# Fitting a helical minibinder to NusB

The binder covers a mostly helical face of NusB, a bacterial transcription antitermination protein. This surface has an arginine-rich end, a middle lined with glutamines, and several exposed aromatic rings. An 81-residue minibinder meets it with two helices and the loop that follows them.

Target sequence: MSRGGSQRRQRARRRAVQALYQWQFTEQPAADILAQFREAQNLSEVDADYFAALVAGAIDEAETLDARLEPFLDRPLKQVDAVERAILRLGAWELLHAPDVPHRVILNESIDLAHRFGSEQGHAWINAVLDRAAREWRPDEVG

Starting binder: MKLTEKEEIRKAKRQLILLVDEKMEKLRREYEKGKISKSEIIDIFRKVQRFFRPIFDDDDDSNADLLKKAREFLKKFFKAQ

In silico complex, binder last:
């Protein structure tokens, strides 16, 4: 089974959360953040192309992602913890721009990121938000 | 106990992530007040990410000693900033 590819993308997502967290704080260009991560890390076990797509895509589309997420939020995105905000932006980007990744994979990976990096209860809330988004944005897949 | 030790390491990783977030929020407030520069914040991110990358990305708790050292480093580092 090609689980090596799935693991490499999991590692890409974990790094992308960190990159987005930094971006939300610093507002550096995506290229500068990507160069920093490439310099600082061994990416041989990471899907580096997917990492770059996640980071550049989420940063370039941030306003659109935020607007698309807003109907599913119970409070303004600015009031969401910075780590959880990054996870939502990545999950939203994948739902909108990564049709080769099934929505259930995106949700499960987002829950895992929230479990690793977020608040103790944040994973349930992130799942609820992204599940509603997937039902609306991918209706043929979700049904 | 082996399972209890793994649970303590996972808990320590989560506490470390929360500590980083708390300290970065303090630095953001100081930046908004003009007490530190944006280049200083970027440099802080570089140091934190270089030092702690394996800890945050690791699926396994094999680096328990490194986690303890990282927690001590972060407390001292952010205190000094």
């Amino acid at each position: 089974m090609s689980r090596g590819g799935s693991q490499r993308r999991q590692r890409a997502r974990r790094r992308a959360v960190q990159a987005l967290y930094q971006w939300q704080f610093t507002e550096q260009p995506a290229a500068d953040i990507l160069a920093q991560f490439r310099e600082a890390q061994n990416l041989s076990e990471v899907d580096a192309d997917y990492f770059a797509a996640l980071v550049a895509g989420a940063i370039d589309e941030a306003e659109t992602l935020d607007a698309r997420l807003e109907p599913f939020l119970d409070r303004p995105l600015k009031q969401v913890d910075a780590v959880e905000r990054a996870i939502l932006r990545l999950g939203a980007w994948e739902l909108l721009h990564a049709p080769d990744v099934p929505h259930r994979v995106i949700l499960n990976e987002s829950i895992d990121l929230a479990h690793r990096f977020g608040s103790e209860q944040g994973h349930a809330w992130i799942n609820a938000v992204l599940d509603r988004a997937a039902r609306e944005w991918r209706p043929d897949e979700v049904g | 106990m082996k399972l209890t030790e793994k649970e303590e390491i996972r808990k320590a990783k989560r506490q470390l992530i929360l500590l980083v977030d708390e300290k970065m929020e303090k630095l953001r407030r100081e930046y908004e007040k003009g007490k530190i520069s944006k280049s200083e914040i970027i440099d802080i991110f570089r140091k934190v990410q270089r030092f702690f990358r394996p800890i945050f990305d690791d699926d396994d708790d094999s680096n328990a000693d490194l986690l303890k050292k990282a927690r001590e480093f972060l407390k001292k580092f952010f205190k000094a900033q």

Every structure and outcome here is a computational prediction, with no experimental measurement behind it. Each round mutates the parent, meaning the best binder so far, and compares the variant with it.

## Round 1: R14->S

Q: Is complex formation predicted to be favoured or disfavoured by R14->S?

A: Neither; it is about the same. Binder R14, in the first helix, hydrogen-bonds to the backbone of target H115. The shorter serine only grazes target H115 and G118, so that bond appears dispensable. The parent stays.

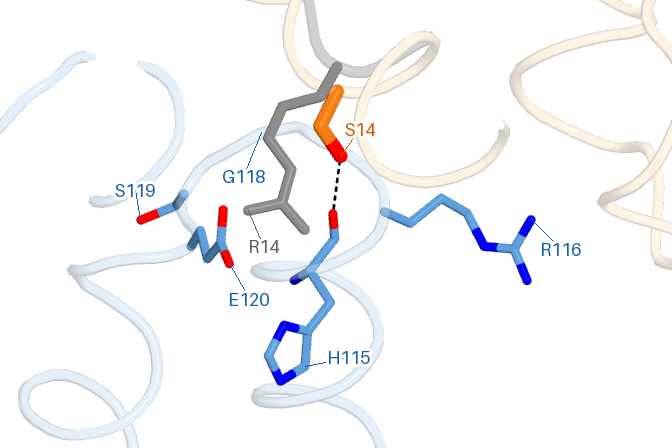
R14->S near target H115 and G118, with the old side chain in gray, the new one in orange and target residues in blue. The close-ups each come from a single predicted structure, whose polar contacts are dashed; the discussion ignores those that don't recur across predictions.

## Round 2: D59->W

Q: Does D59->W strengthen predicted binding?

A: No, binding stays about the same. In the binder's loop, D59 forms salt bridges with target R14 and R116, whereas tryptophan finds no lasting contact. These charge pairs may contribute little, as often happens when water competes for them. The mutation is not kept.

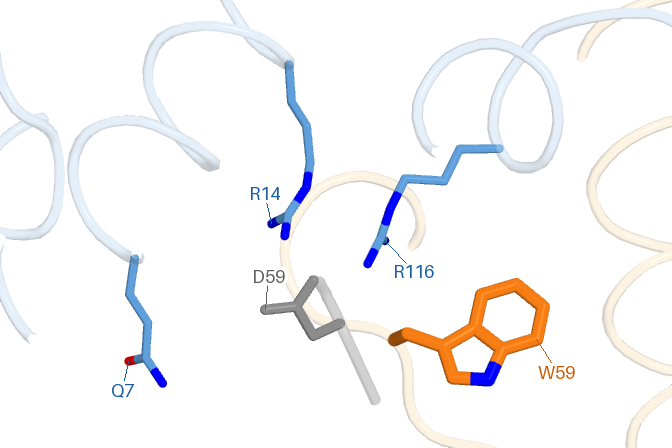
D59->W with target Q7, R14 and R116.

## Round 3: M24->K

Q: Does M24->K weaken or strengthen modelled binding?

A: It weakens it. Binder M24 extends from the first helix to rest against target Y21 and F25. With lysine, the binder cannot be placed reliably. Lysine is similarly long and flexible, but its charged tip probably suits this aromatic patch less well. Methionine stays.

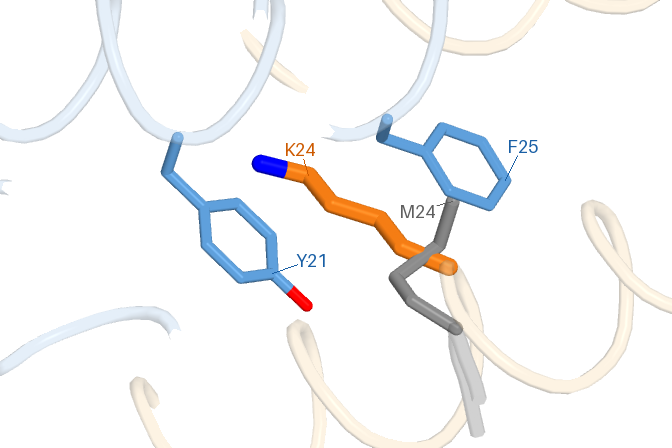
M24->K beside target Y21 and F25.

## Round 4: I17->E

Q: Is the I17->E variant predicted to be better, worse or a tie?

A: Worse. Binder I17, also in the first helix, lies against target F117, and the glutamate variant has no dependable binding arrangement. Covering a phenyl ring with a carboxylate likely costs hydration while giving up hydrophobic contact. Isoleucine is retained.

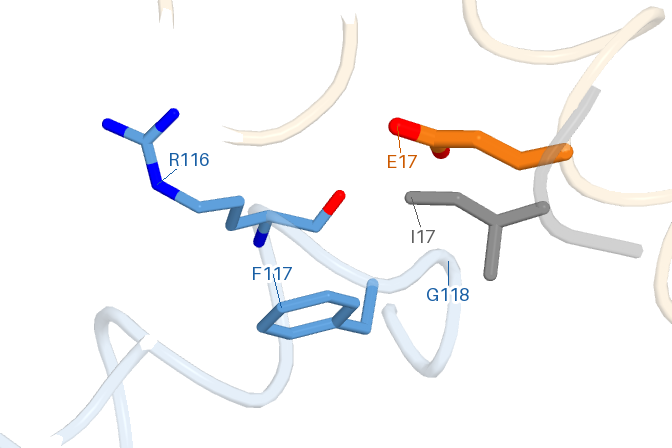
I17->E with target R116, F117 and G118.

## Round 5: R46->E

Q: Does the model favour or disfavour complex formation after R46->E?

A: Neither; formation is essentially unaffected. Both side chains lean from the binder's second helix onto target Q36, and binder Q49 gains a hydrogen bond to the backbone of target Q18. Charge seems unimportant against this neutral neighbour. The parent is unchanged.

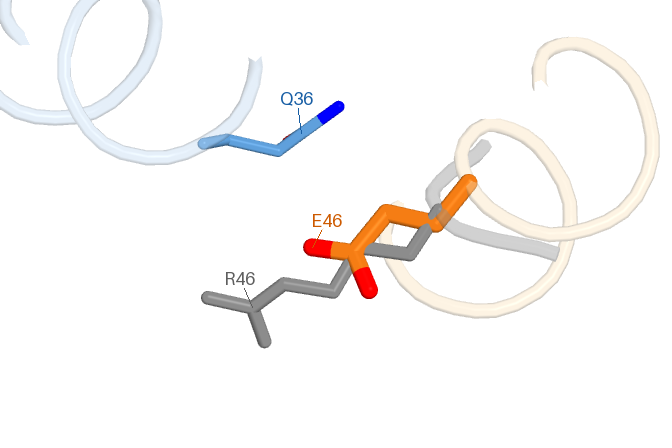
R46->E next to target Q36.

## Round 6: D57->E

Q: Is D57->E expected to strengthen binding?

A: No, it stays roughly level. At the end of the binder's second helix, either acid touches target R15 and forms a salt bridge with it. Glutamate loses aspartate's hydrogen bond to target Q18 and the backbone-mediated one to target R14. The surviving charge pair may be enough. D57 stays.

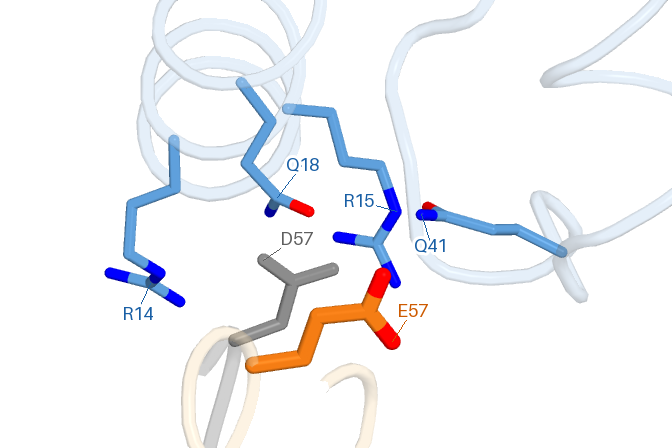
D57->E among target R14, R15, Q18 and Q41.

## Round 7: R28->F + D58->G

Q: Does R28->F + D58->G weaken or strengthen computed binding?

A: It weakens it, leaving the binder's placement uncertain. In the parent, first-helix R28 rests on target F25, and loop residue D58 makes a backbone-mediated hydrogen bond with target R116. A rigid ring might fit poorly, or glycine might loosen the loop; this round cannot separate the two. Both are discarded.

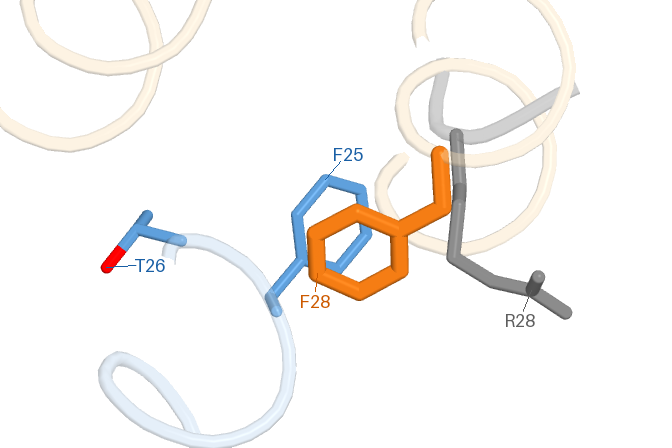
R28->F near target F25 and T26, with the variant laid onto the parent's pose.

## Round 8: M24->Q + E25->S

Q: How should the prediction for M24->Q + E25->S be tagged: better, worse or tie?

A: Worse. Binder M24 covers target Y21 and F25, while neighbouring binder E25 only brushes that phenylalanine. The variant yields no trustworthy complex. A polar amide against the rings is a plausible cause, though serine could also destabilise the helix. The parent stays.

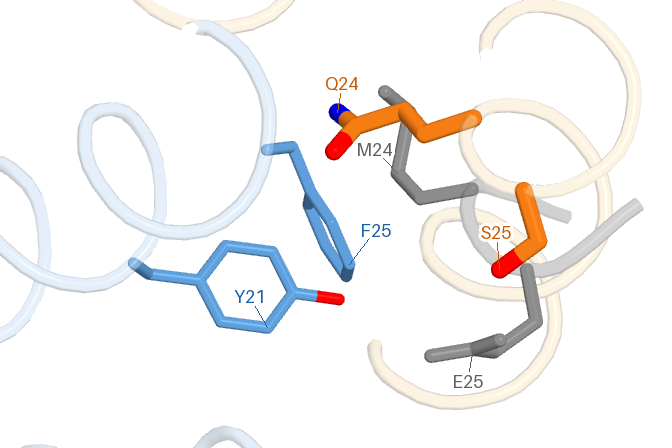
M24->Q + E25->S beside target Y21 and F25.

## Round 9: R14->E + I41->A

Q: Is modelled complex formation favoured or disfavoured by R14->E + I41->A?

A: Disfavoured. The parent's R14 bonds to the backbone of target H115, and its second-helix I41 lightly touches target T26. The variant has no convincing placement. Since serine is tolerated at binder position 14, losing arginine alone is an unlikely explanation. The new acid may repel target E120, or alanine may undermine the binder's own packing. Neither is kept.

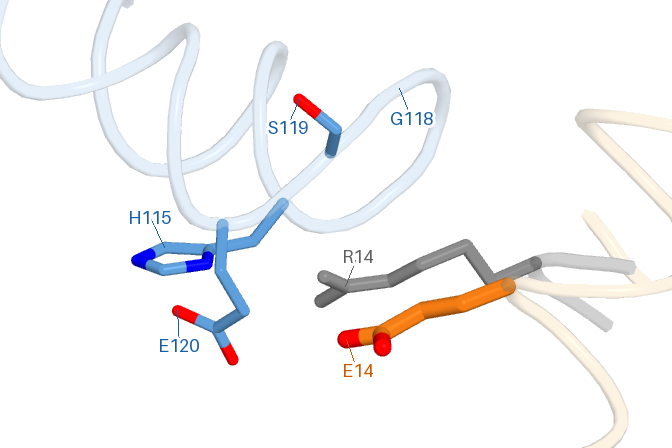
R14->E with target H115, G118, S119 and E120.

## Round 10: D59->E

Q: Does D59->E strengthen the binder's predicted hold on the target?

A: Yes, greatly. Aspartate in the binder's loop pairs with target R14 and R116. Glutamate forms salt bridges with target R11 and R14, lies along the latter, and makes a backbone-mediated hydrogen bond with target R116. Elsewhere, binder Q49 loses its bond to target Q22.

Since replacing aspartate with tryptophan changes little, charge alone seems insufficient here. The extra methylene probably lets the acid settle properly among the arginines. This variant becomes the parent.

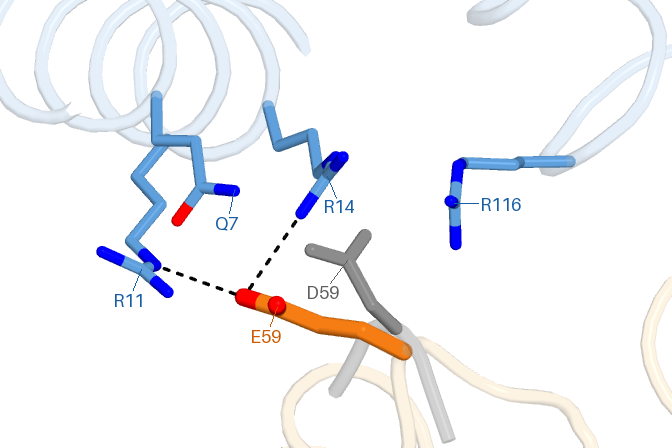
D59->E with target R11, R14 and R116.

## Round 11: M24->W

Q: Is M24->W predicted to weaken or strengthen binding?

A: It weakens it sharply. In the current parent, M24 rests on target F25; with tryptophan, no reliable complex emerges. Hydrophobicity alone is apparently not enough, and the broad, rigid indole may not fit where methionine can bend. M24 stays.

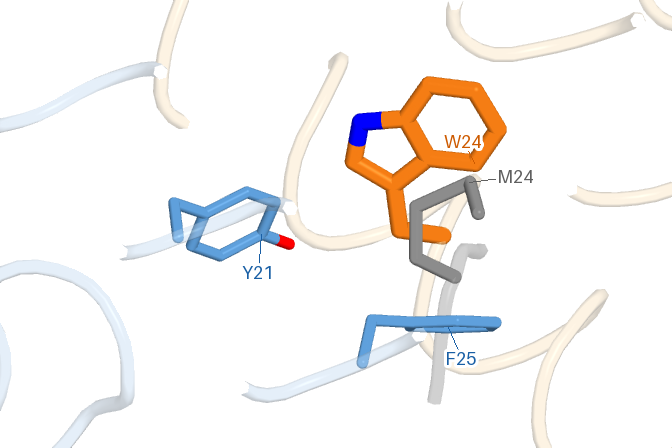
M24->W beside target Y21 and F25.

## Round 12: Q49->H + R53->T

Q: Does Q49->H + R53->T come out better, worse or tied in the prediction?

A: Much better. Both sit in the binder's second helix. Binder Q49 hydrogen-bonds to target Q36 and touches F37; histidine instead bonds to target Q18 and Q22 while nestling against Q18 and F37. Binder R53 touches target Q41 and bonds to the backbone of A40; threonine contacts target R15 and Q41 and hydrogen-bonds to Q18 and Q41.

Glutamines both donate and accept hydrogen bonds, so compact polar partners plausibly suit them. Removing arginine may also relieve repulsion from target R15, though neither mutation can be credited alone.

Farther away, binder R14 gains a salt bridge with target E120. Binder Y31 gains contact with target F25 as binder E25 loses it, and binder I42 leaves target T26. Both mutations pass into the new parent.

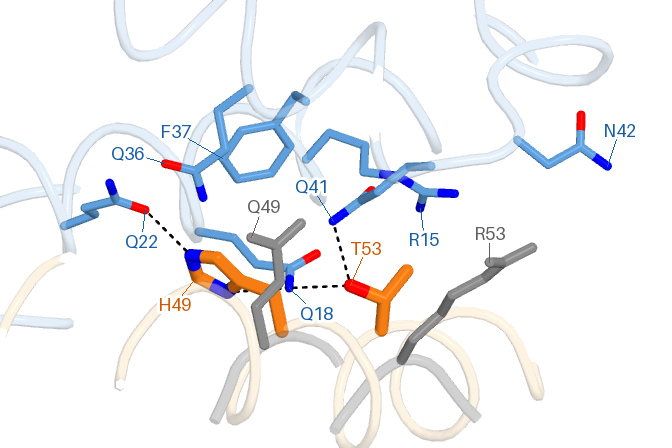
Q49->H + R53->T among target R15, Q18, Q22, Q36, F37 and Q41.

## Round 13: H49->S + T53->Y

Q: Is computed complex formation favoured or disfavoured by H49->S + T53->Y?

A: Strongly disfavoured. Serine gives up histidine's contacts and only skims target Q36. Tyrosine reaches into the vacated area, touching target Q18 and F37 and bonding to Q22 and the Q18 backbone, but abandons threonine's contacts with target R15 and Q41. The binder's R14 also loses target E120, and its Y31 loses target F25. One large residue apparently cannot replace two well-placed ones. The parent stays.

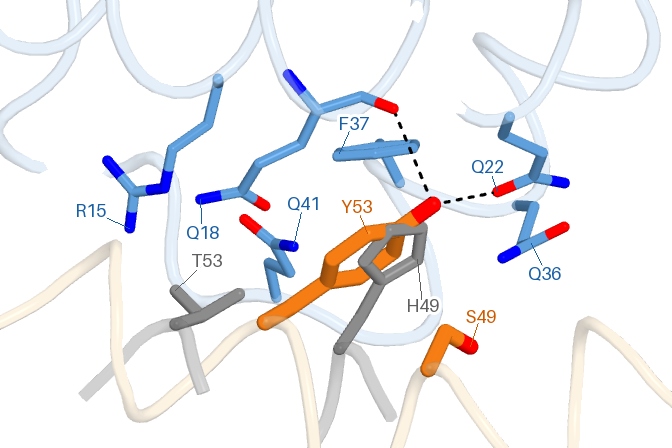
H49->S + T53->Y with target R15, Q18, Q22, Q36, F37 and Q41.

## Round 14: F45->A

Q: Does F45->A strengthen modelled binding?

A: No, binding gets weaker. From the second helix, binder F45 spans target Y21, Q22, F25 and T26; alanine reaches only Q22. The binder shifts, its R28 leaves target F25, and its R14 trades target E120 for D81, S119 and the F117 backbone. The phenyl ring likely anchors the pose by filling this patch, and it is retained.

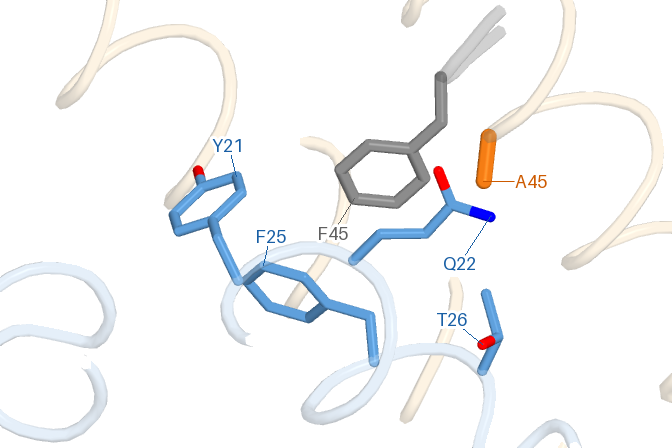
F45->A with target Y21, Q22, F25 and T26.

## Round 15: V20->I + F52->T

Q: Does V20->I + F52->T weaken or strengthen predicted binding?

A: It weakens it. Neither binder V20, in the first helix, nor F52, in the second, has a persistent target contact. Isoleucine adds none, and threonine just grazes target Q18. Yet binder H49 loses its bond to target Q18, and binder E59 loses its salt bridge with target R11 and its packing against target R14. Direct contacts at the mutated sites do not explain this; altered packing within the binder might. Both are dropped.

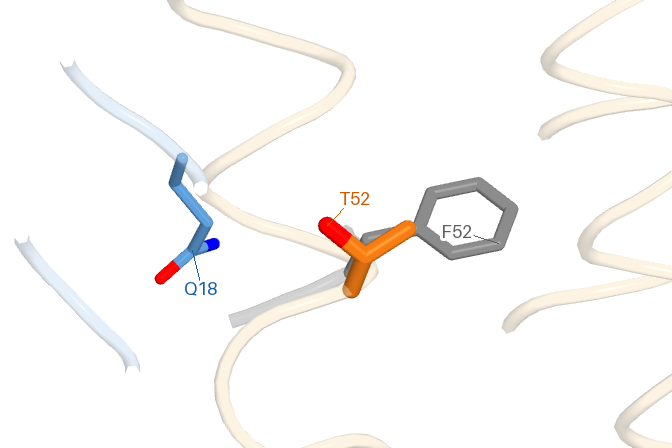
F52->T near target Q18.

## Round 16: M24->I + F45->V

Q: Which predicted tag fits M24->I + F45->V: better, worse or tie?

A: Worse, by a wide margin. In the parent, M24 and F45 converge on target Y21 and F25, with the binder's ring also reaching target Q22 and T26. The variant cannot be positioned with confidence. Both replacements are hydrophobic, but shorter and branched near the backbone, so together they probably fail to fill the patch. The parent stays.

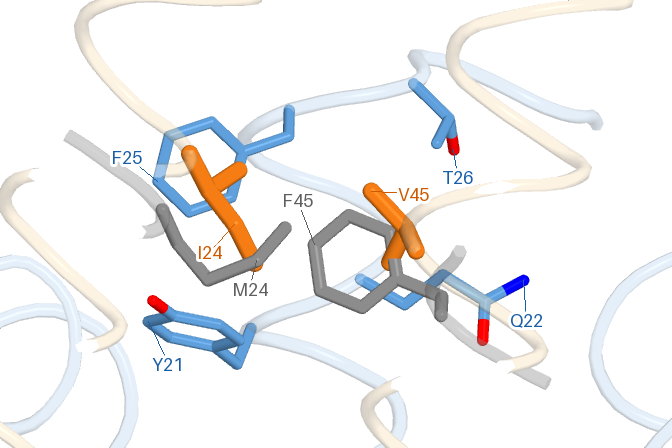
M24->I + F45->V with target Y21, Q22, F25 and T26.

## Round 17: F56->P + E59->I

Q: Do the predictions favour or disfavour complex formation with F56->P + E59->I?

A: They strongly disfavour it. Binder F56, late in the second helix, lies against target Q18 and F117 and makes a backbone-mediated bond with target R14. Proline holds no steady contact and may distort the helix. Isoleucine forfeits the salt bridges to target R11 and R14, merely brushing R116.

The pose moves: binder V20 and F52 meet target Y21, while binder Y31 and K38 lose target F25 and T26, respectively. Either mutation could be responsible, and neither is kept.

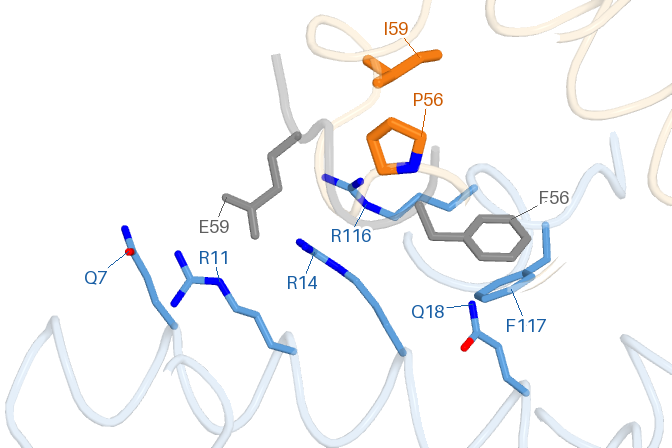
F56->P + E59->I with target R11, R14, Q18, R116 and F117.

## Round 18: M24->E + F45->Q

Q: Is M24->E + F45->Q predicted to strengthen binding?

A: No, binding gets weaker. Glutamate keeps methionine's contact with target F25. Glutamine still touches target Q22, F25 and T26 and adds hydrogen bonds to Q22 and Q36. However, both positions lose target Y21, binder R28 leaves target F25, and binder R14 again swaps target E120 for D81. The new polar bonds apparently cannot repay the lost hydrophobic cover. The parent stays.

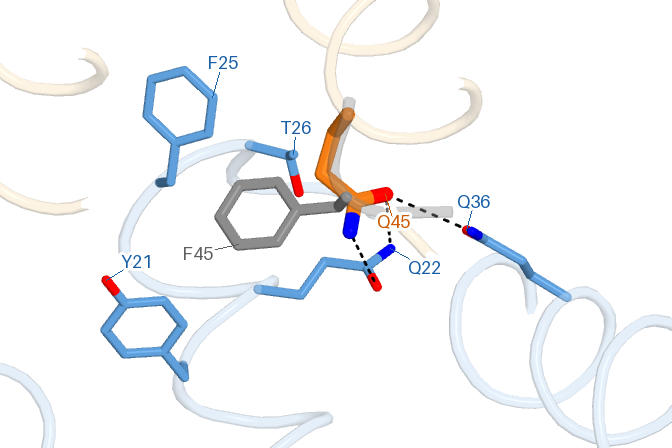
F45->Q among target Y21, Q22, F25, T26 and Q36.

## What this target wants from a binder

The best design comes from round 12 and carries Q49->H + R53->T + D59->E. It is predicted to bind far better than the starting binder, with a confidently modelled interface.

Final binder: MKLTEKEEIRKAKRQLILLVDEKMEKLRREYEKGKISKSEIIDIFRKVHRFFTPIFDDEDDSNADLLKKAREFLKKFFKAQ

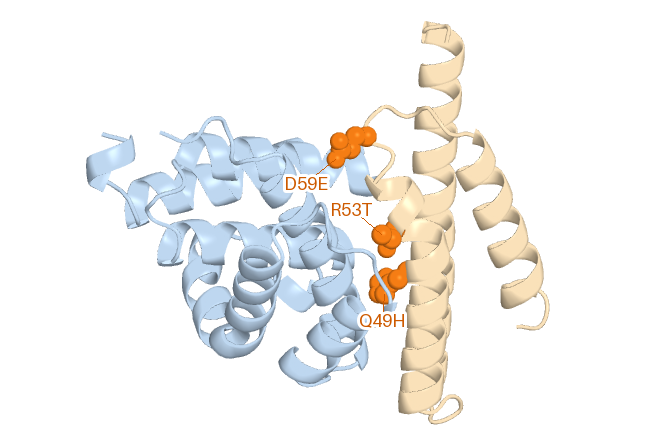
The whole final complex, with the target in pale blue, the binder in pale orange and the side chains that differ from the start as orange spheres.

Over target Y21 and F25, the predictions favour hydrophobic side chains of the right shape: flexible methionine at binder position 24 and phenylalanine at 45. At target F117, they favour keeping binder I17 and F56, although the latter is changed only as part of a pair.

Against target Q18, Q22 and Q41, they favour compact hydrogen-bonding partners, with binder H49 and T53 supported as a combination. Among target R11, R14 and R15, they favour acids with suitable reach. Either aspartate or glutamate serves at binder position 57, but glutamate is much preferred at 59. Binder position 46 tolerates a charge reversal.

The predictions argue against placing charges on the aromatic patches, enlarging binder M24 to tryptophan, or shrinking binder F45. They also call for care with binder V20 and F52, whose joint replacement weakens modelled binding even though neither steadily touches the target.